# Designing a minibinder for a Burkholderia cepacia complex surface-adhesin E family protein

Target sequence: MKKKKILLGIAFLLCANAHASDWKHLGNGPNNEMMWVDDSSIRFSGGHAKAWFLENYTSPKPVAATYPQKFVSSMKQLDLFDCDQGTLGIAQSIQTSYANGEGEVVLSSSLPPSAVQYEDVVPDSMGEAMLAYVCARRPSAPLKPKKSGAPAM

Starting binder sequence: MEEEDFSDLSDEEREERFEEIQEEFVREFQELLSEDDATKEEAVEIYREMRQELERQGLASPEYEEALLPILQFAIIQIERRAFIRGP

Structure prediction before any mutation:
Amino acid sequence: MKKKKILLGIAFLLCANAHASDWKHLGNGPNNEMMWVDDSSIRFSGGHAKAWFLENYTSPKPVAATYPQKFVSSMKQLDLFDCDQGTLGIAQSIQTSYANGEGEVVLSSSLPPSAVQYEDVVPDSMGEAMLAYVCARRPSAPLKPKKSGAPAM
Amino acid sequence: MEEEDFSDLSDEEREERFEEIQEEFVREFQELLSEDDATKEEAVEIYREMRQELERQGLASPEYEEALLPILQFAIIQIERRAFIRGP
Repeated sequence: MKKKKILLGIAFLLCANAHASDWKHLGNGPNNEMMWVDDSSIRFSGGHAKAWFLENYTSPKPVAATYPQKFVSSMKQLDLFDCDQGTLGIAQSIQTSYANGEGEVVLSSSLPPSAVQYEDVVPDSMGEAMLAYVCARRPSAPLKPKKSGAPAM
Repeated sequence: MEEEDFSDLSDEEREERFEEIQEEFVREFQELLSEDDATKEEAVEIYREMRQELERQGLASPEYEEALLPILQFAIIQIERRAFIRGP
């Protein structure tokens, strides 16, 4: 007679900790879309980086080629960055019916990395803000071990 | 139009033909997006053409048609983001 032992314990606490987002308001787009970056999602590999962003629309946005017409109020996106070239592209999108990435997932899409279209940014754009925020957090030359060597728990 | 054994295709053969159409769809969008003035209407037209290609090859099904929709939406997101990331 076995029962609930693994589920009772640490798994819930660790899962909650592993899913903790750290959304920081980055700025607004030209139509007042609020853009957020998940600071805890930023990862670097070589000269490239990736991070999750959340875009909140000011009003429900139609999804093209859907019948009956579907609408979304927010989108989470995985963006890839080339910090050396100063370019970025989108690799994944999750469009949801409510703000803040909540509600029903209306549509999700992903591309293989080889299909991602990297584009240059212009000064004073949201693209520049995204690139600057992420790439400013790139680890520099190894100086001293901070918390990278310590257990996160 | 050489699909006389179309009704005899294995699931694997169908999936292979669909993957070829998906790859063409991706290439069409990459070509469209190489243009700075690409429009959402152009992206939707490519989507319609690819759905017609599924029909022409006898591959039309709700599953395959729905699988093309996320590819279209990515192209539309890229087009819309240009005003967002390129700015004024």

All structures and outcomes here come from computation, with no experimental measurement.

## Helix 3 against the target's strands

What do F74->Y, R81->V and R86->I do in the binder's helix 3? F74 lies against target I90, A91, Q92, S109 and L111, while R81 and R86 form salt bridges with target D79 and E119.

Prediction: The modelled interaction gets much weaker. Y74 hydrogen-bonds to the backbone of target I90, while V81 and I86 make only nonpolar contacts. Losing both salt bridges is a likely cause, though no swap is isolated.

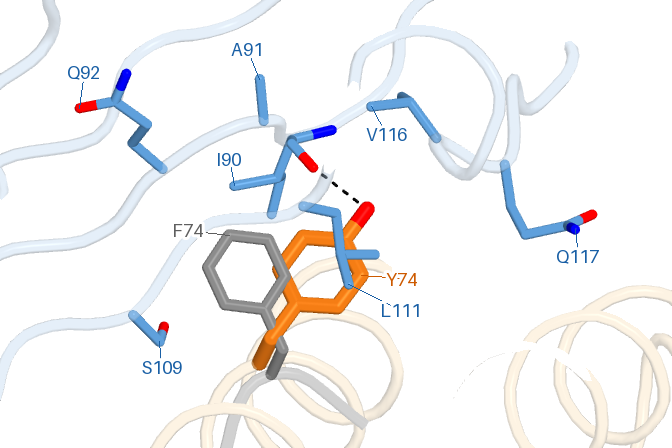
F74->Y near target I90, S109 and L111, with the old side chain gray, the new one orange and target residues blue. Only one of the repeated predictions is pictured each time, with dashes for its possible hydrogen bonds; the discussion ignores those that don't recur across predictions.

How does the binder fare with Q30->F, F74->Y and F84->L? Q30 in helix 1 grazes target Q117, F74 covers target I90 and L111, and F84, late in helix 3, meets target G29, P30, E33, M35 and M126.

Prediction: This variant scores about level with the parent sequence, which is kept. F30 touches target Q117, and Y74 still covers I90 and L111. L84 reaches less surface but forms backbone hydrogen bonds with target M126 and G127, which may compensate.

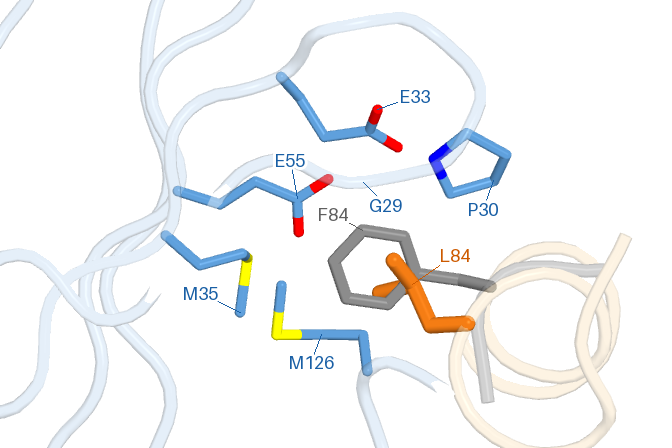
F84->L beside target P30, M35 and M126.

What if F74->Y comes with E80->K and I85->T, all in helix 3? F74 rests on target I90, E80 pairs with target K61, and I85 contacts target L88, E119 and G127.

Prediction: Predicted binding is essentially unchanged, and the swaps are dropped. The binder shifts, and its R86 loses target E119. K80 sits near the like charge of target K61 but pairs with E55, while Y74 and T85 hydrogen-bond to target S109 and the D124 backbone. Gains and losses may cancel.

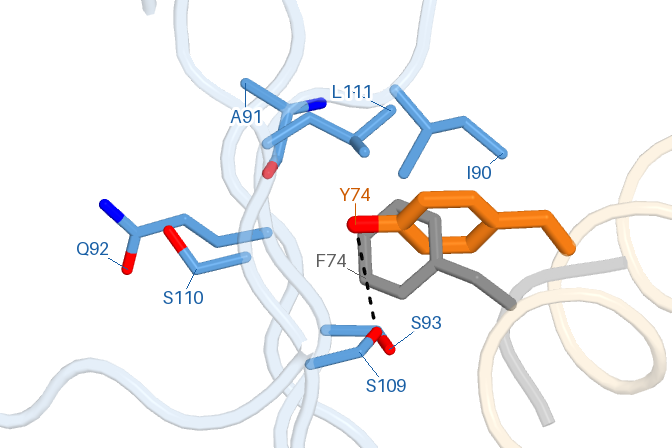
F74->Y among target I90, S109 and L111.

What follows from S34->K and Q73->N? S34 in helix 1 has no lasting target contact. Q73 in helix 3 touches target V63 and L107 and hydrogen-bonds to the A64 backbone.

Prediction: The pair is predicted to improve binding, and this variant becomes the parent sequence. N73 stays against target L107 and now hydrogen-bonds to Q95. The shorter amide may fit better here, although K34, still without a steady partner, could contribute indirectly.

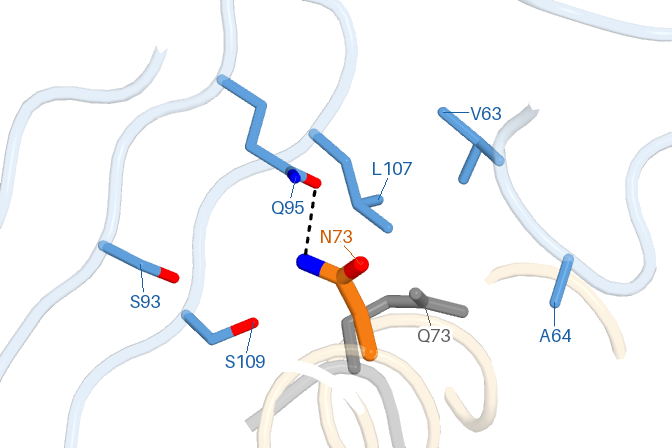
Q73->N with target V63, A64, Q95 and L107.

## Around target I90 and the E119 loop

What happens with I76->L and R82->H in helix 3, plus P88->M at the binder's tail? R82 forms a salt bridge with target E119. I76 only brushes target A64, as P88 does target P30 and D124.

Prediction: The variant is a far poorer predicted binder, with no reliable placement on the target. Histidine is shorter than arginine and mostly uncharged, so it may fail to hold target E119, but the other swaps could also matter.

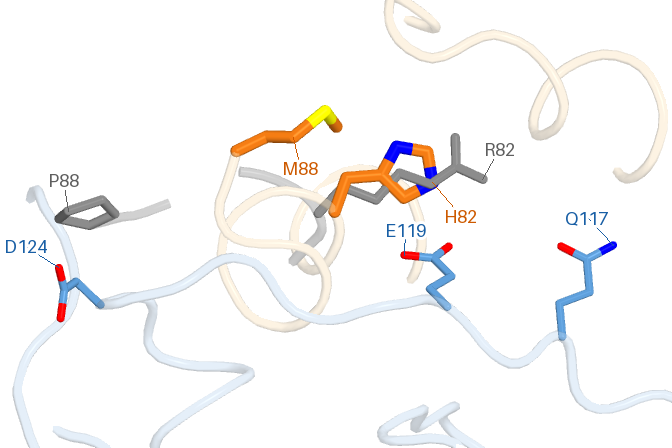
P88->M and R82->H, overlaid on the parent's pose, near target Q117, E119 and D124.

How do L33->Y and F74->G affect the interface? L33 in helix 1 just reaches target Q117, while F74 spreads over target I90, A91, S109 and L111.

Prediction: The design is predicted to bind more weakly. Y33 gains a hydrogen bond to target E119, but G74 scarcely reaches the target, and binder Q78 loses its contact with I90. Removing the ring probably leaves a nonpolar patch uncovered, and glycine may also loosen the helix.

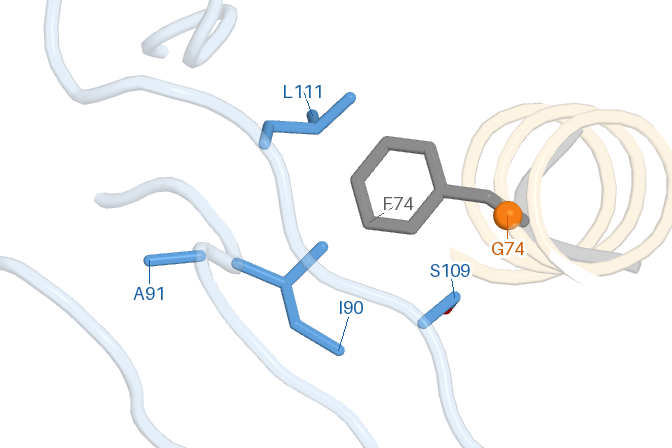
F74->G over target I90, A91, S109 and L111.

What comes of L69->M, R86->Q and P88->A? L69, early in helix 3, touches target A65, R86 pairs with target E119, and P88 skims target P30 and D124.

Prediction: This variant scores below the parent sequence. M69 moves to target L107, and A88 stays peripheral. Q86 touches target V122 but has no charge to offer E119, a plausible source of the loss.

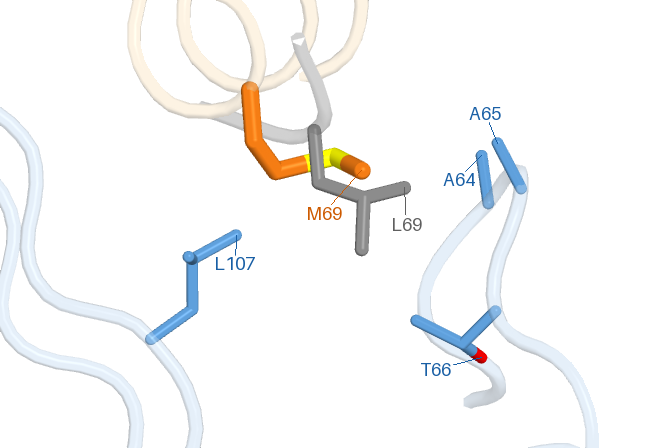
L69->M near target A64, A65 and L107.

What is the effect of E66->A, R81->K and F84->L in helix 3? E66 has no stable target partner. R81 engages target Q77, D79 and I90, and F84 lies against target G29, P30, M35 and M126.

Prediction: Together the swaps are predicted to impair binding. K81 keeps the salt bridge to target D79 but lacks the hydrogen bond to Q77. L84 gives up side-chain contacts while gaining backbone bonds to target M126 and G127. Since F84->L was tolerated earlier, lysine may be an imperfect substitute for arginine, though E66->A cannot be excluded.

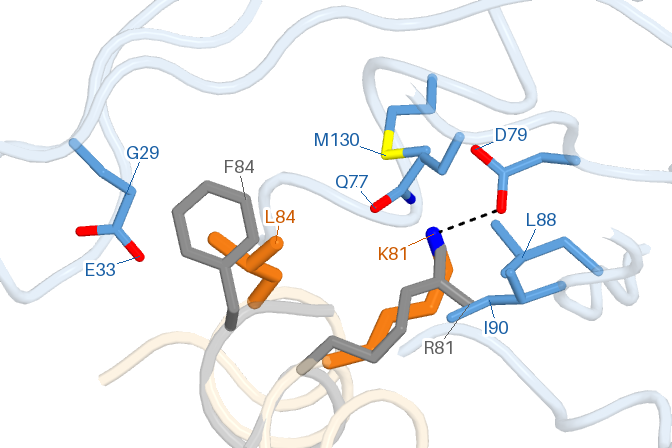
F84->L and R81->K with target G29, Q77, D79 and I90.

Where do E28->A and Q78->I leave the design? E28 in helix 1 makes no persistent target contact, and Q78 in helix 3 leans on target I90.

Prediction: The modelled interaction is about as strong as before, and the parent sequence stays. I78 only grazes target I90 and E119, suggesting that close contact from this position matters little.

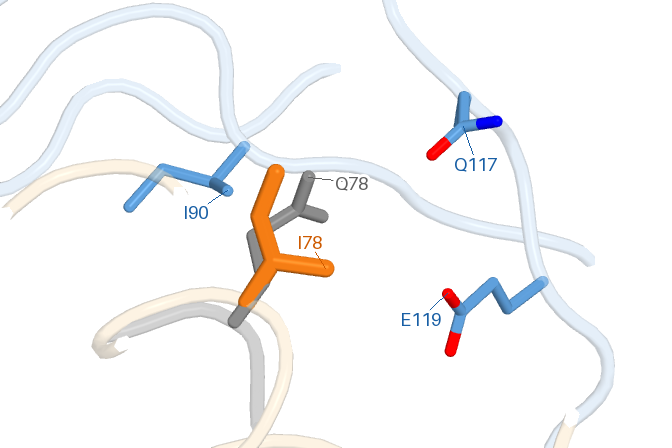
Q78->I beside target I90, Q117 and E119.

## The central face of helix 3

What do the neighbouring swaps I77->P and Q78->L bring? In the middle of helix 3, I77 touches target M75 and Q78 touches target I90.

Prediction: The variant scores far below the parent sequence, and its position on the target is uncertain. Proline lacks the backbone hydrogen needed for helical bonding, so it may distort the main binding helix.

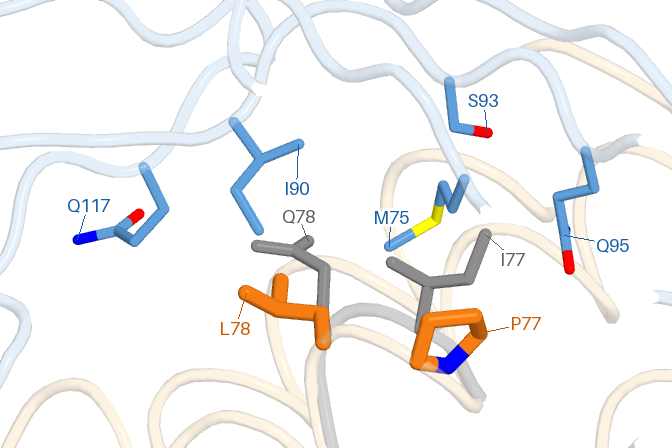
I77->P and Q78->L near target M75, I90 and Q95.

How does the binder respond to N73->K, F74->L and E80->M? N73 hydrogen-bonds to target Q95, F74 covers the patch around target I90, and E80 pairs with target K61.

Prediction: It is predicted to bind far more weakly, and no dependable complex emerges. A small amide, an aromatic ring and a salt bridge all go at once, so their effects cannot be separated.

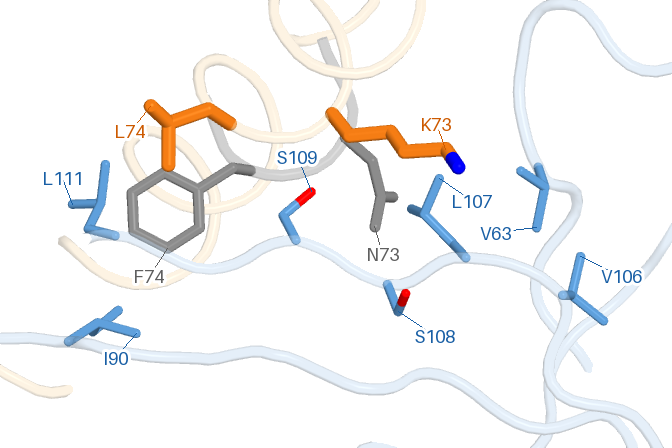
F74->L and N73->K among target V63, I90, L107 and L111.

What about I77->D with R86->S? I77 makes a nonpolar contact with target M75, and R86 balances the charge of target E119.

Prediction: The modelled interaction gets much weaker. D77 hydrogen-bonds to target S93 and Q95, but the binder shifts, its R81 trades target D79 for E55, and S86 makes little contact. The new bonds probably cannot repay placing a charge beside methionine and removing the arginine.

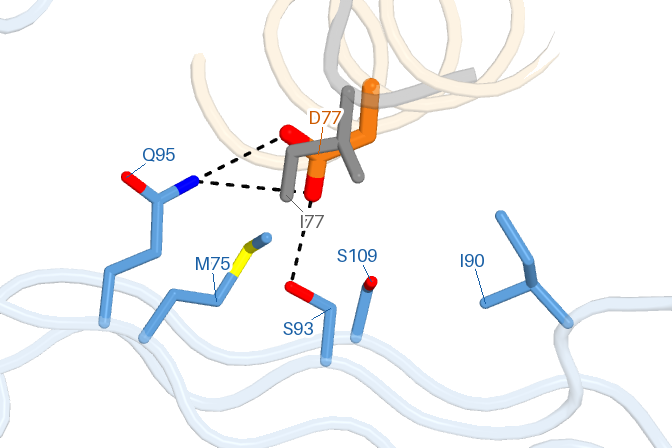
I77->D with target M75, S93 and Q95.

What results from L33->I, N73->F and E80->L? L33 lightly touches target Q117, N73 meets target Q95 and L107, and E80 forms a salt bridge with target K61.

Prediction: This is a much poorer predicted binder, without a trustworthy bound arrangement. Phenylalanine may be too bulky for the site that suits asparagine, although the nonpolar replacement for E80 could share the blame.

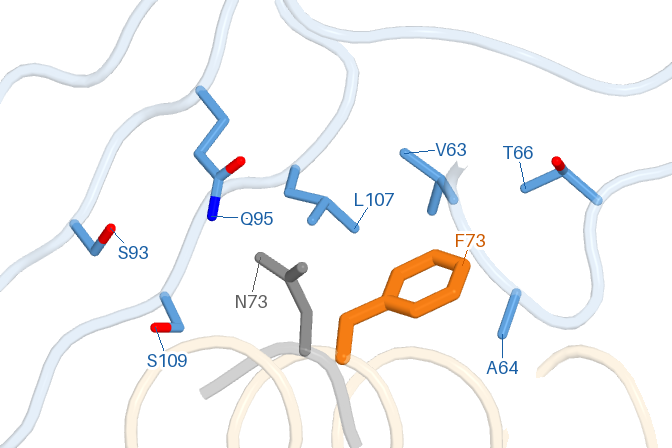
N73->F near target A64, Q95 and L107.

How do N73->L and F84->T play out? N73 bonds to target Q95, while F84 nestles among target G29, P30, M35 and M126.

Prediction: The swaps are predicted to impair binding severely, leaving no clear geometry to inspect. Leucine cannot make the amide's hydrogen bond, and threonine is probably too small to replace the ring. Either could be responsible.

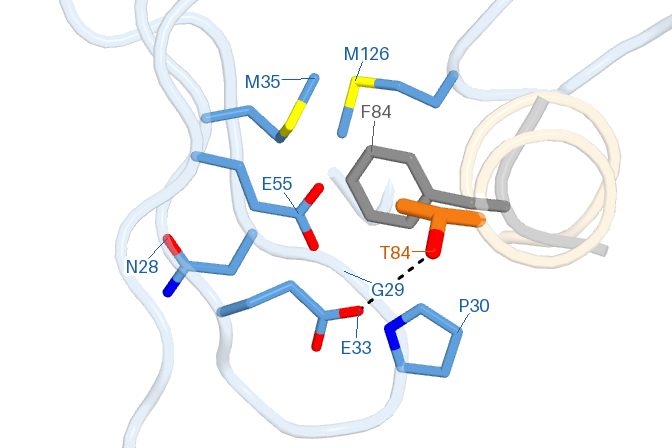
F84->T beside target G29, P30, M35 and M126.

What happens when F74->P joins R86->Q? F74 lies across target I90, A91, S109 and L111, and R86 pairs with target E119.

Prediction: Predicted binding is far weaker, and the binder cannot be placed with confidence. Proline removes the aromatic surface and may bend helix 3, while glutamine removes a positive charge.

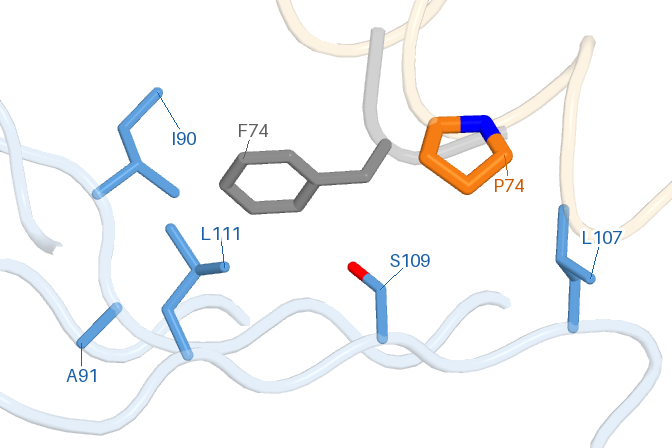
F74->P over target I90, S109 and L111.

What do I77->M, E80->Q and F84->L do together? I77 touches target M75, E80 pairs with target K61, and F84 contacts target G29, P30, M35 and M126.

Prediction: The variant scores about the same as the parent sequence and is not carried forward. M77 reaches target M75 and I90, Q80 hydrogen-bonds to target K61, and L84 retains target M35 and M126. Each swap seems to preserve enough of the original chemistry.

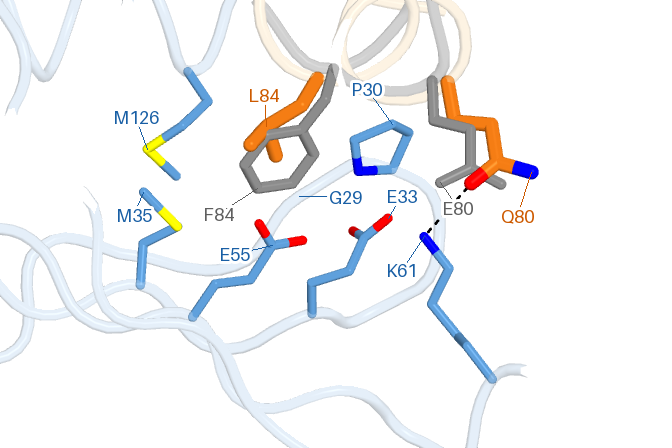
F84->L and E80->Q with target M35, K61 and M126.

## The ends of helix 3

How does the design fare with L69->N and R86->L? L69 rests against target A65, and R86, at the helix's other end, forms its salt bridge with target E119.

Prediction: It is predicted to bind much more weakly. N69 hydrogen-bonds to the backbone of target A65. L86 touches target E119 without pairing its charge, and binder R81 switches from target D79 to E55. The disrupted salt bridges may explain the loss, as may the polar residue at position 69.

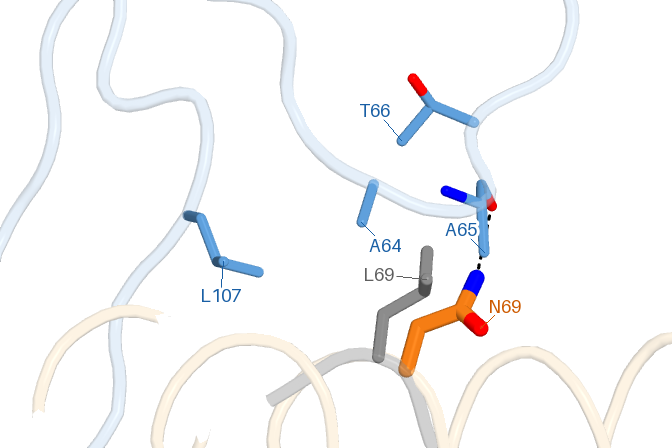
L69->N near target A64, A65 and T66.

What follows from E35->K, L69->V and P70->V? E35, in the loop after helix 1, has no regular target partner. L69 touches target A65, while P70, early in helix 3, contacts target L107 and makes a backbone hydrogen bond to S109.

Prediction: The modelled interaction gets stronger, and this variant becomes the parent sequence. V69 keeps target A65, V70 lies against target L107 and S109, and N73 moves its hydrogen bond from target Q95 to the A64 backbone. K35 still lacks a steady contact. Replacing proline may let the helix settle better, but the contacts do not show which swap is responsible.

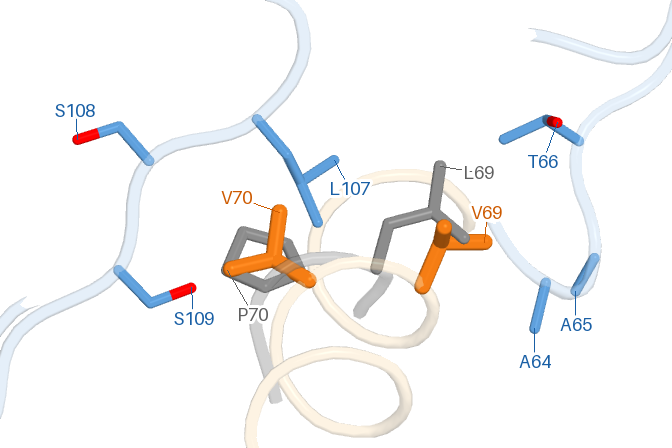
P70->V and L69->V beside target A65, L107 and S109.

## The whole interface

The best design carries S34->K, E35->K, L69->V, P70->V and Q73->N. It is a far better predicted binder than the starting design, and its interface is modelled with confidence.

Final binder sequence: MEEEDFSDLSDEEREERFEEIQEEFVREFQELLKKDDATKEEAVEIYREMRQELERQGLASPEYEEALVVILNFAIIQIERRAFIRGP

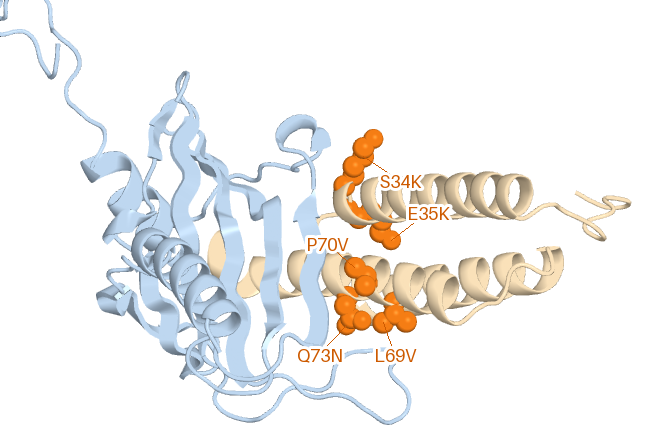
The final complex, with the target pale blue, the binder pale orange and side chains that differ from the start as orange spheres.

The predictions favor an unbroken helix 3 with a largely nonpolar face. Valines at binder positions 69 and 70 suit target A65 and L107, and an aromatic ring at 74 covers target I90 and L111. Isoleucine or methionine at 77 meets target M75, and phenylalanine or leucine at 84 meets target M126.

Among polar residues, they favor a small amide at 73, hydrogen-bonded to target A64 or Q95, and arginines at 81, 82 and 86 facing target D79 and E119. Every variant replacing one of these arginines scores lower, although one that keeps R86 loses its salt bridge without a net cost. Binder positions 78, 80 and 85 appear more tolerant.

The predictions disfavor proline or glycine in the middle of helix 3, a negative charge at 77, nonpolar or long charged side chains at 73, and a small polar residue at 84. Because every variant combines swaps, each preference for a single position remains an inference.